# Changes to a minibinder against a pentapeptide repeat protein

The target was a pentapeptide repeat-containing protein from Sphaerotilaceae, possibly a single domain of a longer chain.

Target sequence: MAALHESIDFAGKSELPRGWEEDVFRYCTFSGIELEGKAFEGILNACTVSDSSWYWGLFNLTRFIEVEFRNCVFCGSAFAGCIFAKCSFYGCRFLKHNLNADCSFSDCLWYDCEQEGCEGMPRQFASEIKAHKR

The site spanned strands and loops. The target's strands contributed E36, K38, A39, L58, N60, R63, A78, A80 and S104, and its loops contributed E21, E22, G37, E41, W56, G57, L61, G76 and G81.

The binder was an 86-residue helical miniprotein that met the site with its first two helices.

Starting design: MSYRERRRRRKIKNQLEEVRALLKNPGGGSPKRWAAVIIRAFKRAVEDEEVKERLQDLLDKVDDVDEEGFKAILEELAEILEKELE

Modelled complex:
């Protein structure tokens, strides 16, 4: 059963709880999280993710609600059936990985999201996101 | 069908799509590591111990097989995923 984590600050992947891949995080912050070859299938609600990287990550039916991504790198990662509601992406980069082509978004739902200063955005990502006024 | 079961089936369908993509276009680098990501995630969700053992066997072999063996692993993984959707 997925665990709920509230109001916790995670500064590095070693601080992530066991079984985090399916858990629910609310009012949490994630800084300097560098992950390689991991799947996250849980929920982020009212969280901030900063200075973090997801190298060939798999986001399968992951839900992001009121999440701010700052200066994050998604390299060769796949987002399948994800929900992005009221999310913000600031200074994020979407990079190609040798194992996979570009980052991919398939069957994702988007509601009231913003971005500013992102690079390498897949076409469907850019079309679904209104640019934030500077 | 319940919300939880519908969601489980969608996860499996998405995993199957990733496996099928690897079979068609393995890409460069280490497609074996991408397959291992899928196997570990699927195994975490499976309750049937016999299926868990099959998945662990695939995971244990994935780094040691040649190209033909890797395709066989992907084909067996696809079969297990397909059976979970039947």
């Amino acid at each position: 059963m997925a665990a709920l984590h509230e109001s916790i600050d995670f500064a590095g992947k070693s601080e992530l709880p066991r079984g985090w891949e399916e858990d629910v995080f609310r009012y949490c912050t994630f800084s300097g999280i560098e992950l390689e070859g991991k799947a996250f299938e849980g929920i982020l609600n009212a969280c901030t993710v900063s200075d973090s990287s997801w190298y060939w990550g798999l986001f399968n039916l992951t839900r992001f609600i009121e999440v701010e991504f700052r200066n994050c790198v998604f390299c060769g990662s796949a987002f399948a059936g994800c929900i992005f509601a009221k999310c913000s992406f600031y200074g994020c980069r979407f990079l190609k990985h040798n194992l996979n082509a570009d980052c991919s978004f398939s069957d994702c739902l988007w509601y009231d999201c913003e971005q500013e200063g992102c690079e390498g955005m897949p076409r469907q990502f850019a079309s679904e996101i209104k640019a934030h006024k500077r | 069908m319940s919300y939880r079961e519908r969601r489980r089936r969608r996860k499996i369908k998405n995993q199957l799509e990733e496996v099928r993509a690897l079979l068609k276009n393995p890409g460069g680098g280490s497609p074996k590591r991408w397959a291992a990501v899928i196997i570990r995630a699927f195994k975490r969700a499976v309750e049937d111990e016999e299926v868990k053992e099959r998945l662990q066997d695939l995971l244990d072999k994935v780094d040691d097989v040649d190209e033909e063996g890797f395709k066989a692993i992907l084909e067996e993984l696809a079969e297990i995923l397909e059976k979970e959707l039947e």

All structures and effects described here came from a structural model and are plausible predictions that no experiment has checked. Each mutant was made from the working design, the best one up to that point, and compared with it.

## W34H

Binder W34, in helix 2, lay against the target's W56, G57, L58 and A78. Computed against the starting design, W34H was negative for binding.

The histidine only grazed target W56. The smaller ring probably left this largely nonpolar patch uncovered, at least with the neighbouring binder residues as they were. The change was dropped.

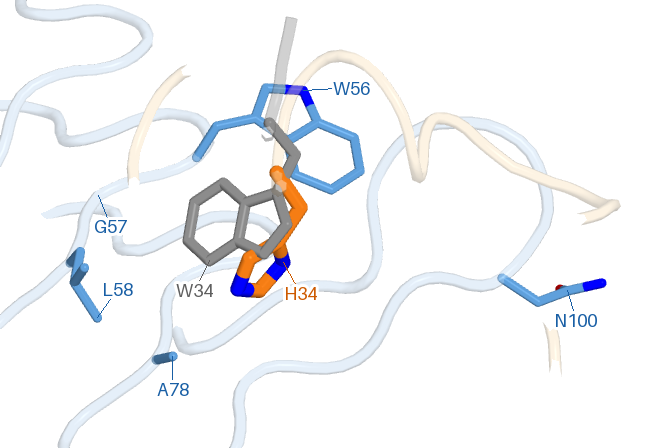
W34H near target W56, G57, L58 and A78, with the old side chain in gray, the new one in orange and target residues in blue. In every panel, a dashed line is a polar contact in that particular model; the text follows the consensus of the predictions, so the two can differ.

## G28S, W34H and A41S

Binder G28, in a loop, brushed target L99. In helix 2, W34 covered the target's W56 patch, and A41 lightly touched target A39 and E41. This mutant was expected to bind far less tightly than the working design.

The model could not place it reliably on the target, so there were no contacts to interpret. The loss could not be assigned to any one change, and the set was discarded.

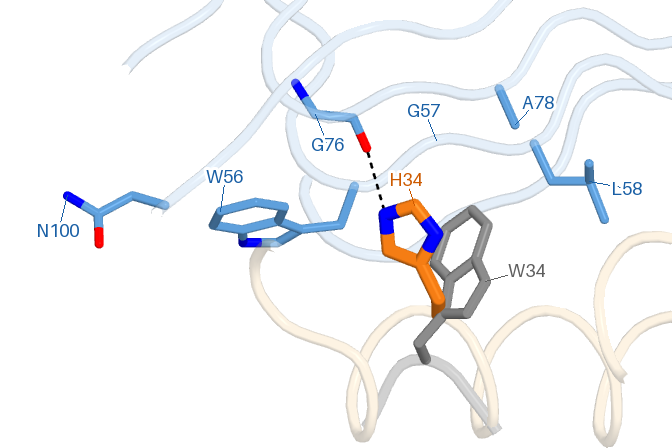
The W34H change of this mutant, with target W56, G57, L58 and A78.

## S30P

Binder S30, at the start of helix 2, made glancing contact with target W56 and L99. According to the model, S30P likely had no effect on binding.

The proline rested against target W56, H97 and L99. Proline is often tolerated at the start of a helix, but the extra contact brought no evident benefit, and serine stayed.

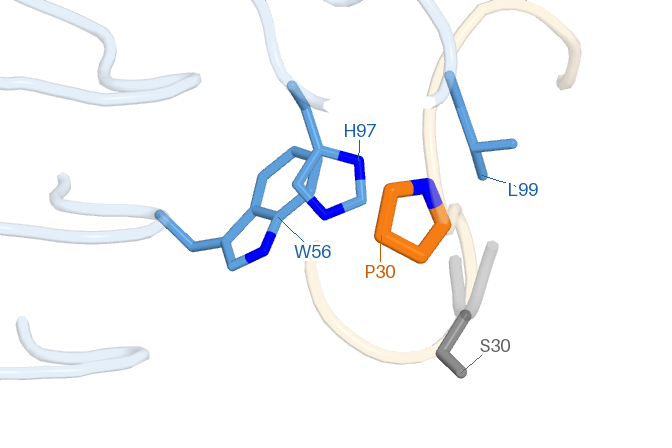
S30P beside target W56, H97 and L99.

## R10V

Binder R10, in helix 1, leaned on target L61. With R10V, predicted binding worsened.

The valine still met L61, so the contacts did not explain the loss. A short, branched side chain favors a helix less than arginine does, which may have mattered. R10 was retained.

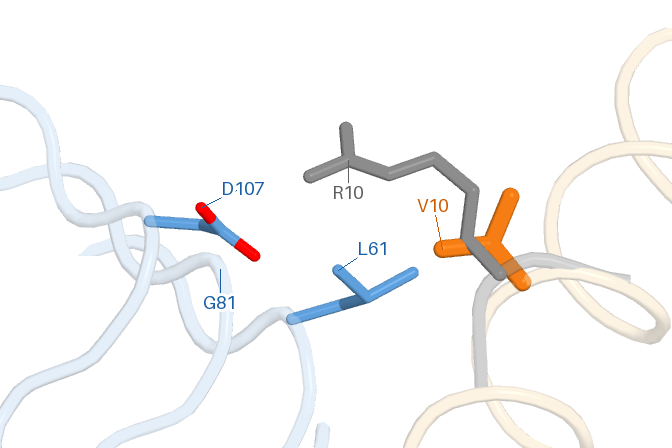
R10V with target L61, G81 and D107.

## S30G

The binder was changed at S30, the serine that skimmed target W56 and L99, this time to glycine. What followed in the model was enhanced binding.

The glycine made the same faint contacts, leaving the gain without a direct explanation. Extra backbone freedom may have let the start of helix 2 settle more comfortably. S30G entered the working design.

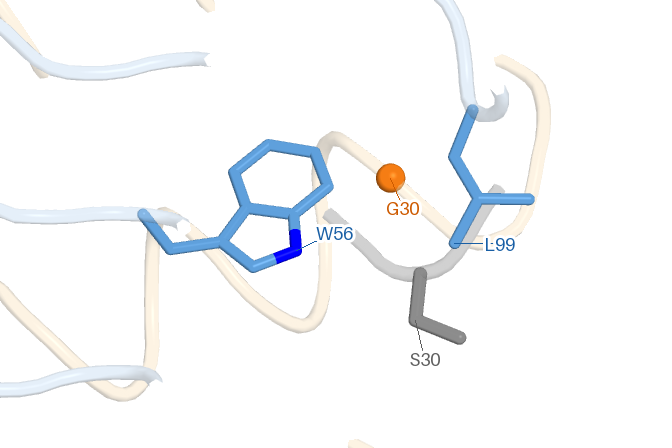
S30G beside target W56 and L99.

## E18Q

Binder E18, in helix 1, just reached target A78. Computed against the working design, E18Q was negative for binding.

The glutamine lightly touched target L58 and A80 instead. Neither residue made a substantial contact, so the cause was unclear, although the charge may have served a purpose within the binder. The glutamate stayed.

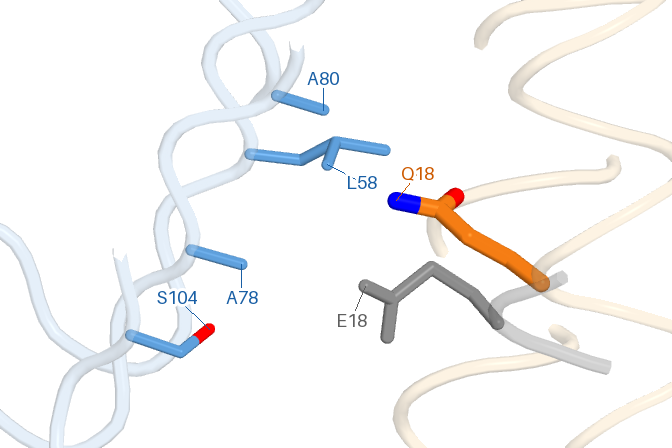
E18Q near target L58, A78, A80 and S104.

## G28S, W34H and V37A

Binder G28 now had no consistent contact with the target. W34 lay across target W56, G57, L58 and A78, and binder V37, about a turn along helix 2, sat against target G37 and L58. The model indicated that this mutant should bind more tightly than the working design.

S28 also stayed clear of the target. H34 hydrogen-bonded to the backbone of target W56 and rested on L58, while binder A37 fitted against target G37 and K38. Binder R44 gained a salt bridge to target E41 but lost contact with E21, and binder R40 came near the like-charged target K38.

Two smaller side chains may together have let helix 2 reseat, giving the histidine a hydrogen bond it had lacked as a lone change. No single change could be credited, and all three were carried forward.

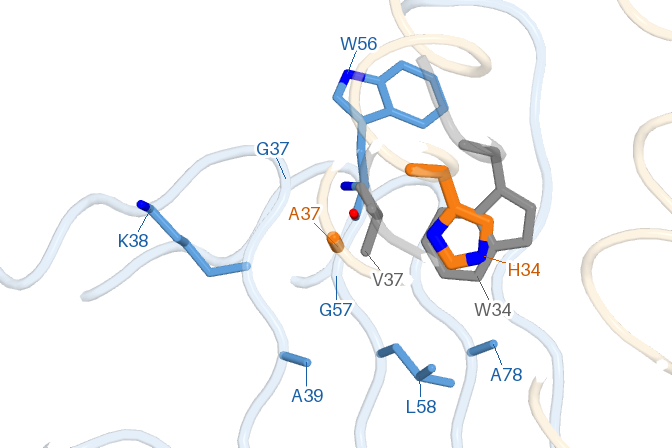
W34H and V37A with target G37, K38, W56, G57 and L58.

## A21K

Binder A21, in helix 1, had no lasting contact with the target. From what the model showed, A21K likely enhanced binding.

The lysine just reached target S104, and binder R44 regained its contact with target E21. So light a touch explained little, though a positive charge may have suited this acidic target. A21K joined the working design.

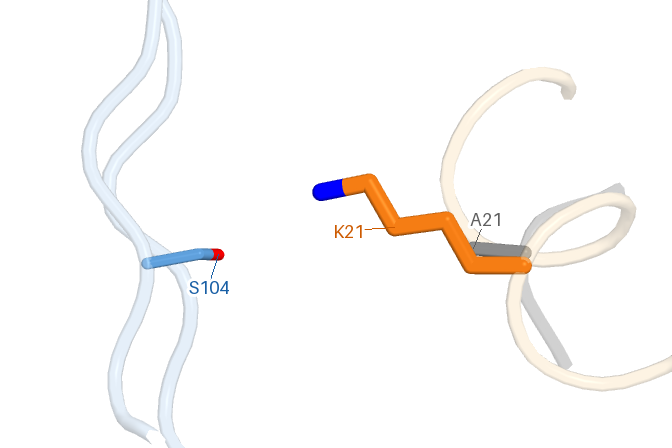
A21K near target S104.

## K61R

Binder K61, in helix 3, lay away from the interface. With K61R, predicted binding held.

The arginine did not engage the target either, as might be expected for a swap that preserved charge outside the site. The change was not kept.

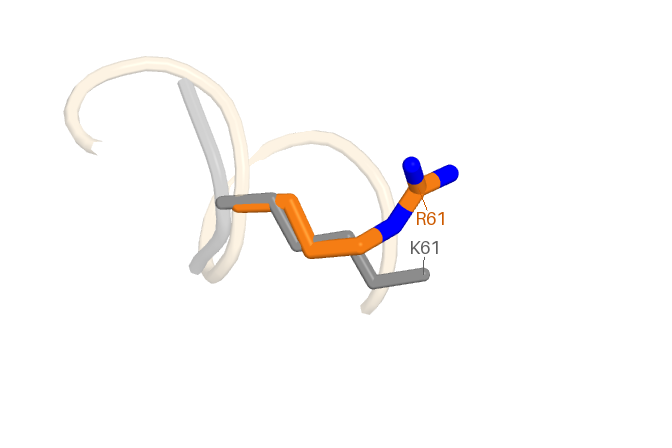
K61R, with no target residue close enough to be drawn.

## H34F

Binder H34 touched target W56 and hydrogen-bonded to the backbone of W56 and G57. Changing it to phenylalanine had no net effect on modelled binding.

F34 could not form those bonds, but it lay against target W56, G57, L58 and A78. Binder R33 lost its contact with target E36. Broader nonpolar contact apparently made up for the missing polar ones. The working design kept histidine.

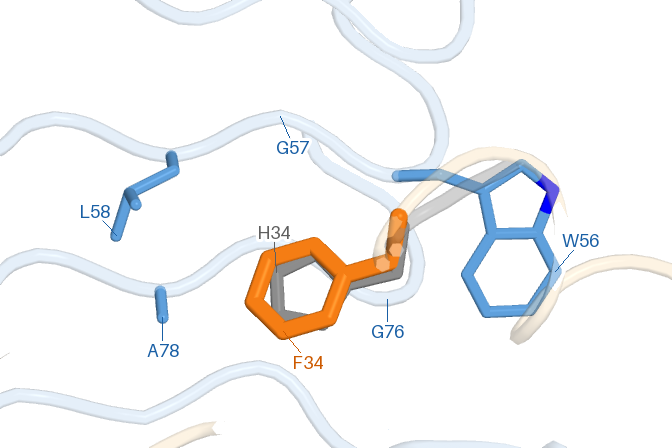
H34F with target W56, G57, L58 and A78.

## R7E, E18Q and A37G

Binder R7, in helix 1, hydrogen-bonded to the backbone of target E41 and L61 and leaned on L61, close to the like-charged target R63. Binder E18 grazed target L58, A78 and S104, and binder A37 sat against target G37 and K38. Computed against the working design, the three changes were flat for binding.

E7 traded the arginine's contacts for a salt bridge with target R63, and Q18 settled against target L58. The new glycine only brushed target G37 and A39, and binder R44 left target E21. Gains and losses may have cancelled, but they could not be separated. None of the changes was kept.

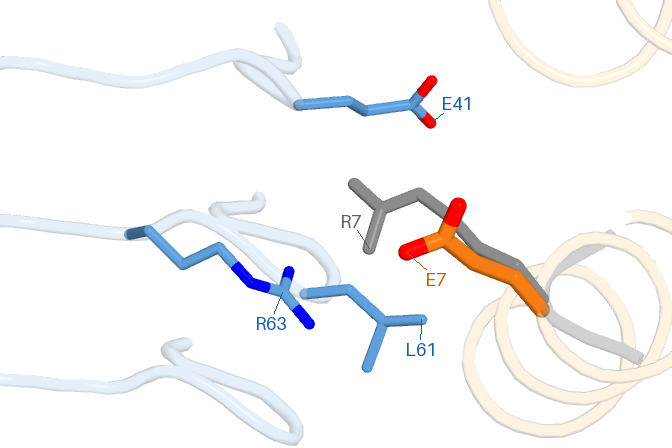
The R7E change of this mutant, with target E41, L61 and R63.

## Q15E, I38L and R44Q

Binder Q15, in helix 1, skimmed target E41, L58 and N60. In helix 2, I38 grazed target L58, while R44 lay along target E21 and formed salt bridges with E22 and E41. This mutant was expected to bind less tightly than the working design.

L38 made firmer contact with target L58, but E15 put a negative charge beside target E41, and Q44 merely rested on E22. Binder K11 also lost contact with target L61. Poorer charge matching around the target's glutamates was a likely cause, although no change was tested alone. The set was dropped.

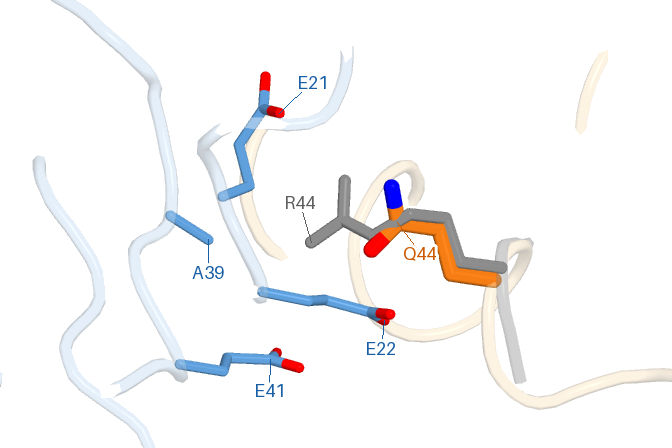
The R44Q change of this mutant, with target E21, E22, A39 and E41.

## R7Q

Binder R7 bonded to the backbone of target E41 and L61 while sitting near target R63. According to the model, R7Q likely left binding unchanged.

The glutamine retained only a faint touch on target L61. Relief from repulsion by R63 may have offset the lost hydrogen bonds, consistent with the tolerance of the mutant carrying R7E. Arginine stayed.

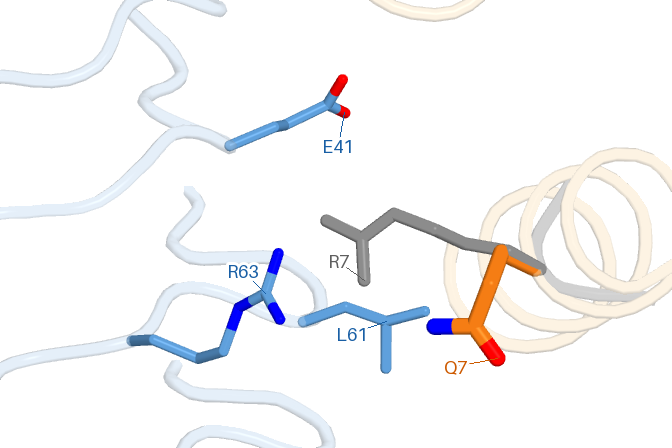
R7Q with target E41, L61 and R63.

## E18R

Binder E18 had only light contacts, with target L58, A78 and S104. With E18R, predicted binding worsened sharply.

The arginine grazed target A78 alone, and the contacts did not account for so large a loss. Both single changes here had removed the negative charge, which may have balanced nearby basic residues in the binder. The earlier triple mutant had tolerated Q18, however, so any such need depended on context. E18 was retained.

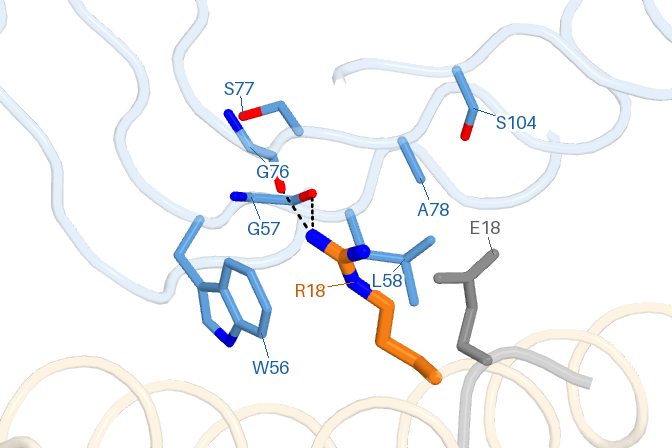
E18R near target W56, L58, A78 and S104.

## K11H

Binder K11, in helix 1, lay against target E41, N60 and L61, with a salt bridge to E41 and a hydrogen bond from its backbone to N60. The change to histidine severely impaired modelled binding.

H11 kept the same neighbours and the backbone bond, and added a hydrogen bond to the backbone of target N60. The salt bridge was gone, suggesting that the shorter, mostly neutral histidine could not replace lysine's charge at E41. K11 stayed.

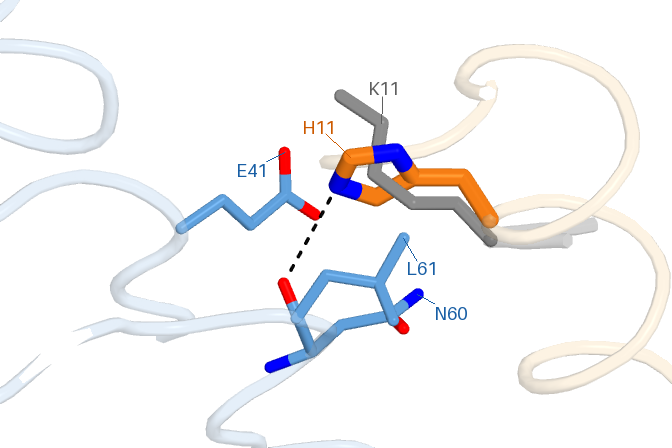
K11H with target E41, N60 and L61.

## A41F

Binder A41, in helix 2, lightly touched target A39 and E41. Computed against the working design, A41F was strongly negative for binding.

The phenylalanine pressed against target E21, A39 and E41, and binder K21 gained a hydrogen bond to target S104. However, binder R7 lost its bond to the backbone of target E41, and binder R44 came away from target E21. A bulky nonpolar ring probably crowded this acidic area and disturbed the surrounding contacts. Alanine was kept.

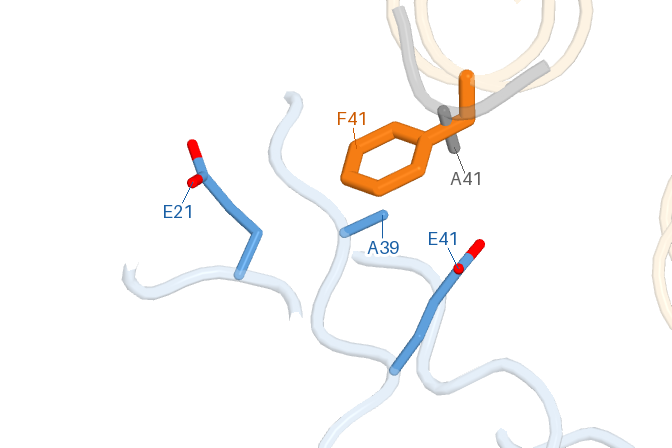
A41F with target E21, A39 and E41.

## H34W

Binder H34 rested on target W56 and bonded to the backbone of W56 and G57. H34W restored the starting residue, and this mutant was expected to bind far less tightly than the working design.

The tryptophan touched only target W56, losing the histidine's bonds without recovering its original contacts with G57, L58 and A78. After the intervening changes, the interface seemed to have room for histidine or phenylalanine but not the larger ring. H34 stayed.

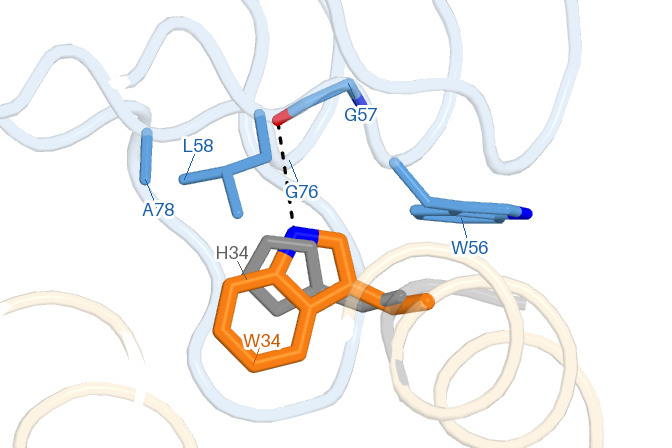
H34W with target W56, G57, L58 and A78.

## The final design

The best design carried A21K, G28S, S30G, W34H and V37A. It was predicted to bind far better than the starting design, and its interface was modelled with confidence.

Final design: MSYRERRRRRKIKNQLEEVRKLLKNPGSGGPKRHAAAIIRAFKRAVEDEEVKERLQDLLDKVDDVDEEGFKAILEELAEILEKELE

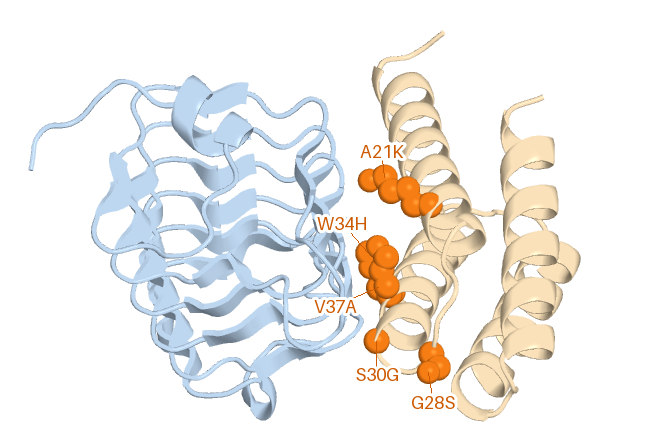
The final complex, with the target in pale blue, the binder in pale orange and the side chains that differ from the start as orange spheres.

## What the target wants from a binder

On helix 1, the predictions favored lysine at binder position 11, paired with target E41, and arginine over valine at 10, against target L61. Binder N14 hydrogen-bonded to target N60 and rested on A80, but was never varied. Glutamate at 18 and lysine at 21 were preferred despite their light contacts, while position 7 tolerated the loss of arginine.

On helix 2, the predictions favored glycine at 30 and a modest ring at 34, either histidine bonded to the backbone of target W56 and G57 or phenylalanine covering that patch. This preference appeared in designs that also had S28 and A37, whereas tryptophan beat histidine in the starting design. Binder P31 and R33 flanked target W56, and alanine at 37 and R40 met target G37. Position 41 appeared to need a small side chain, and arginine at 44 matched target E22 and E41.

The predictions argued against bulk at 41, arginine at 18, losing the charge at 11, and tryptophan at 34 once its neighbours had changed. More tentatively, they disfavored adding negative charge or removing positive charge beside the target's glutamates.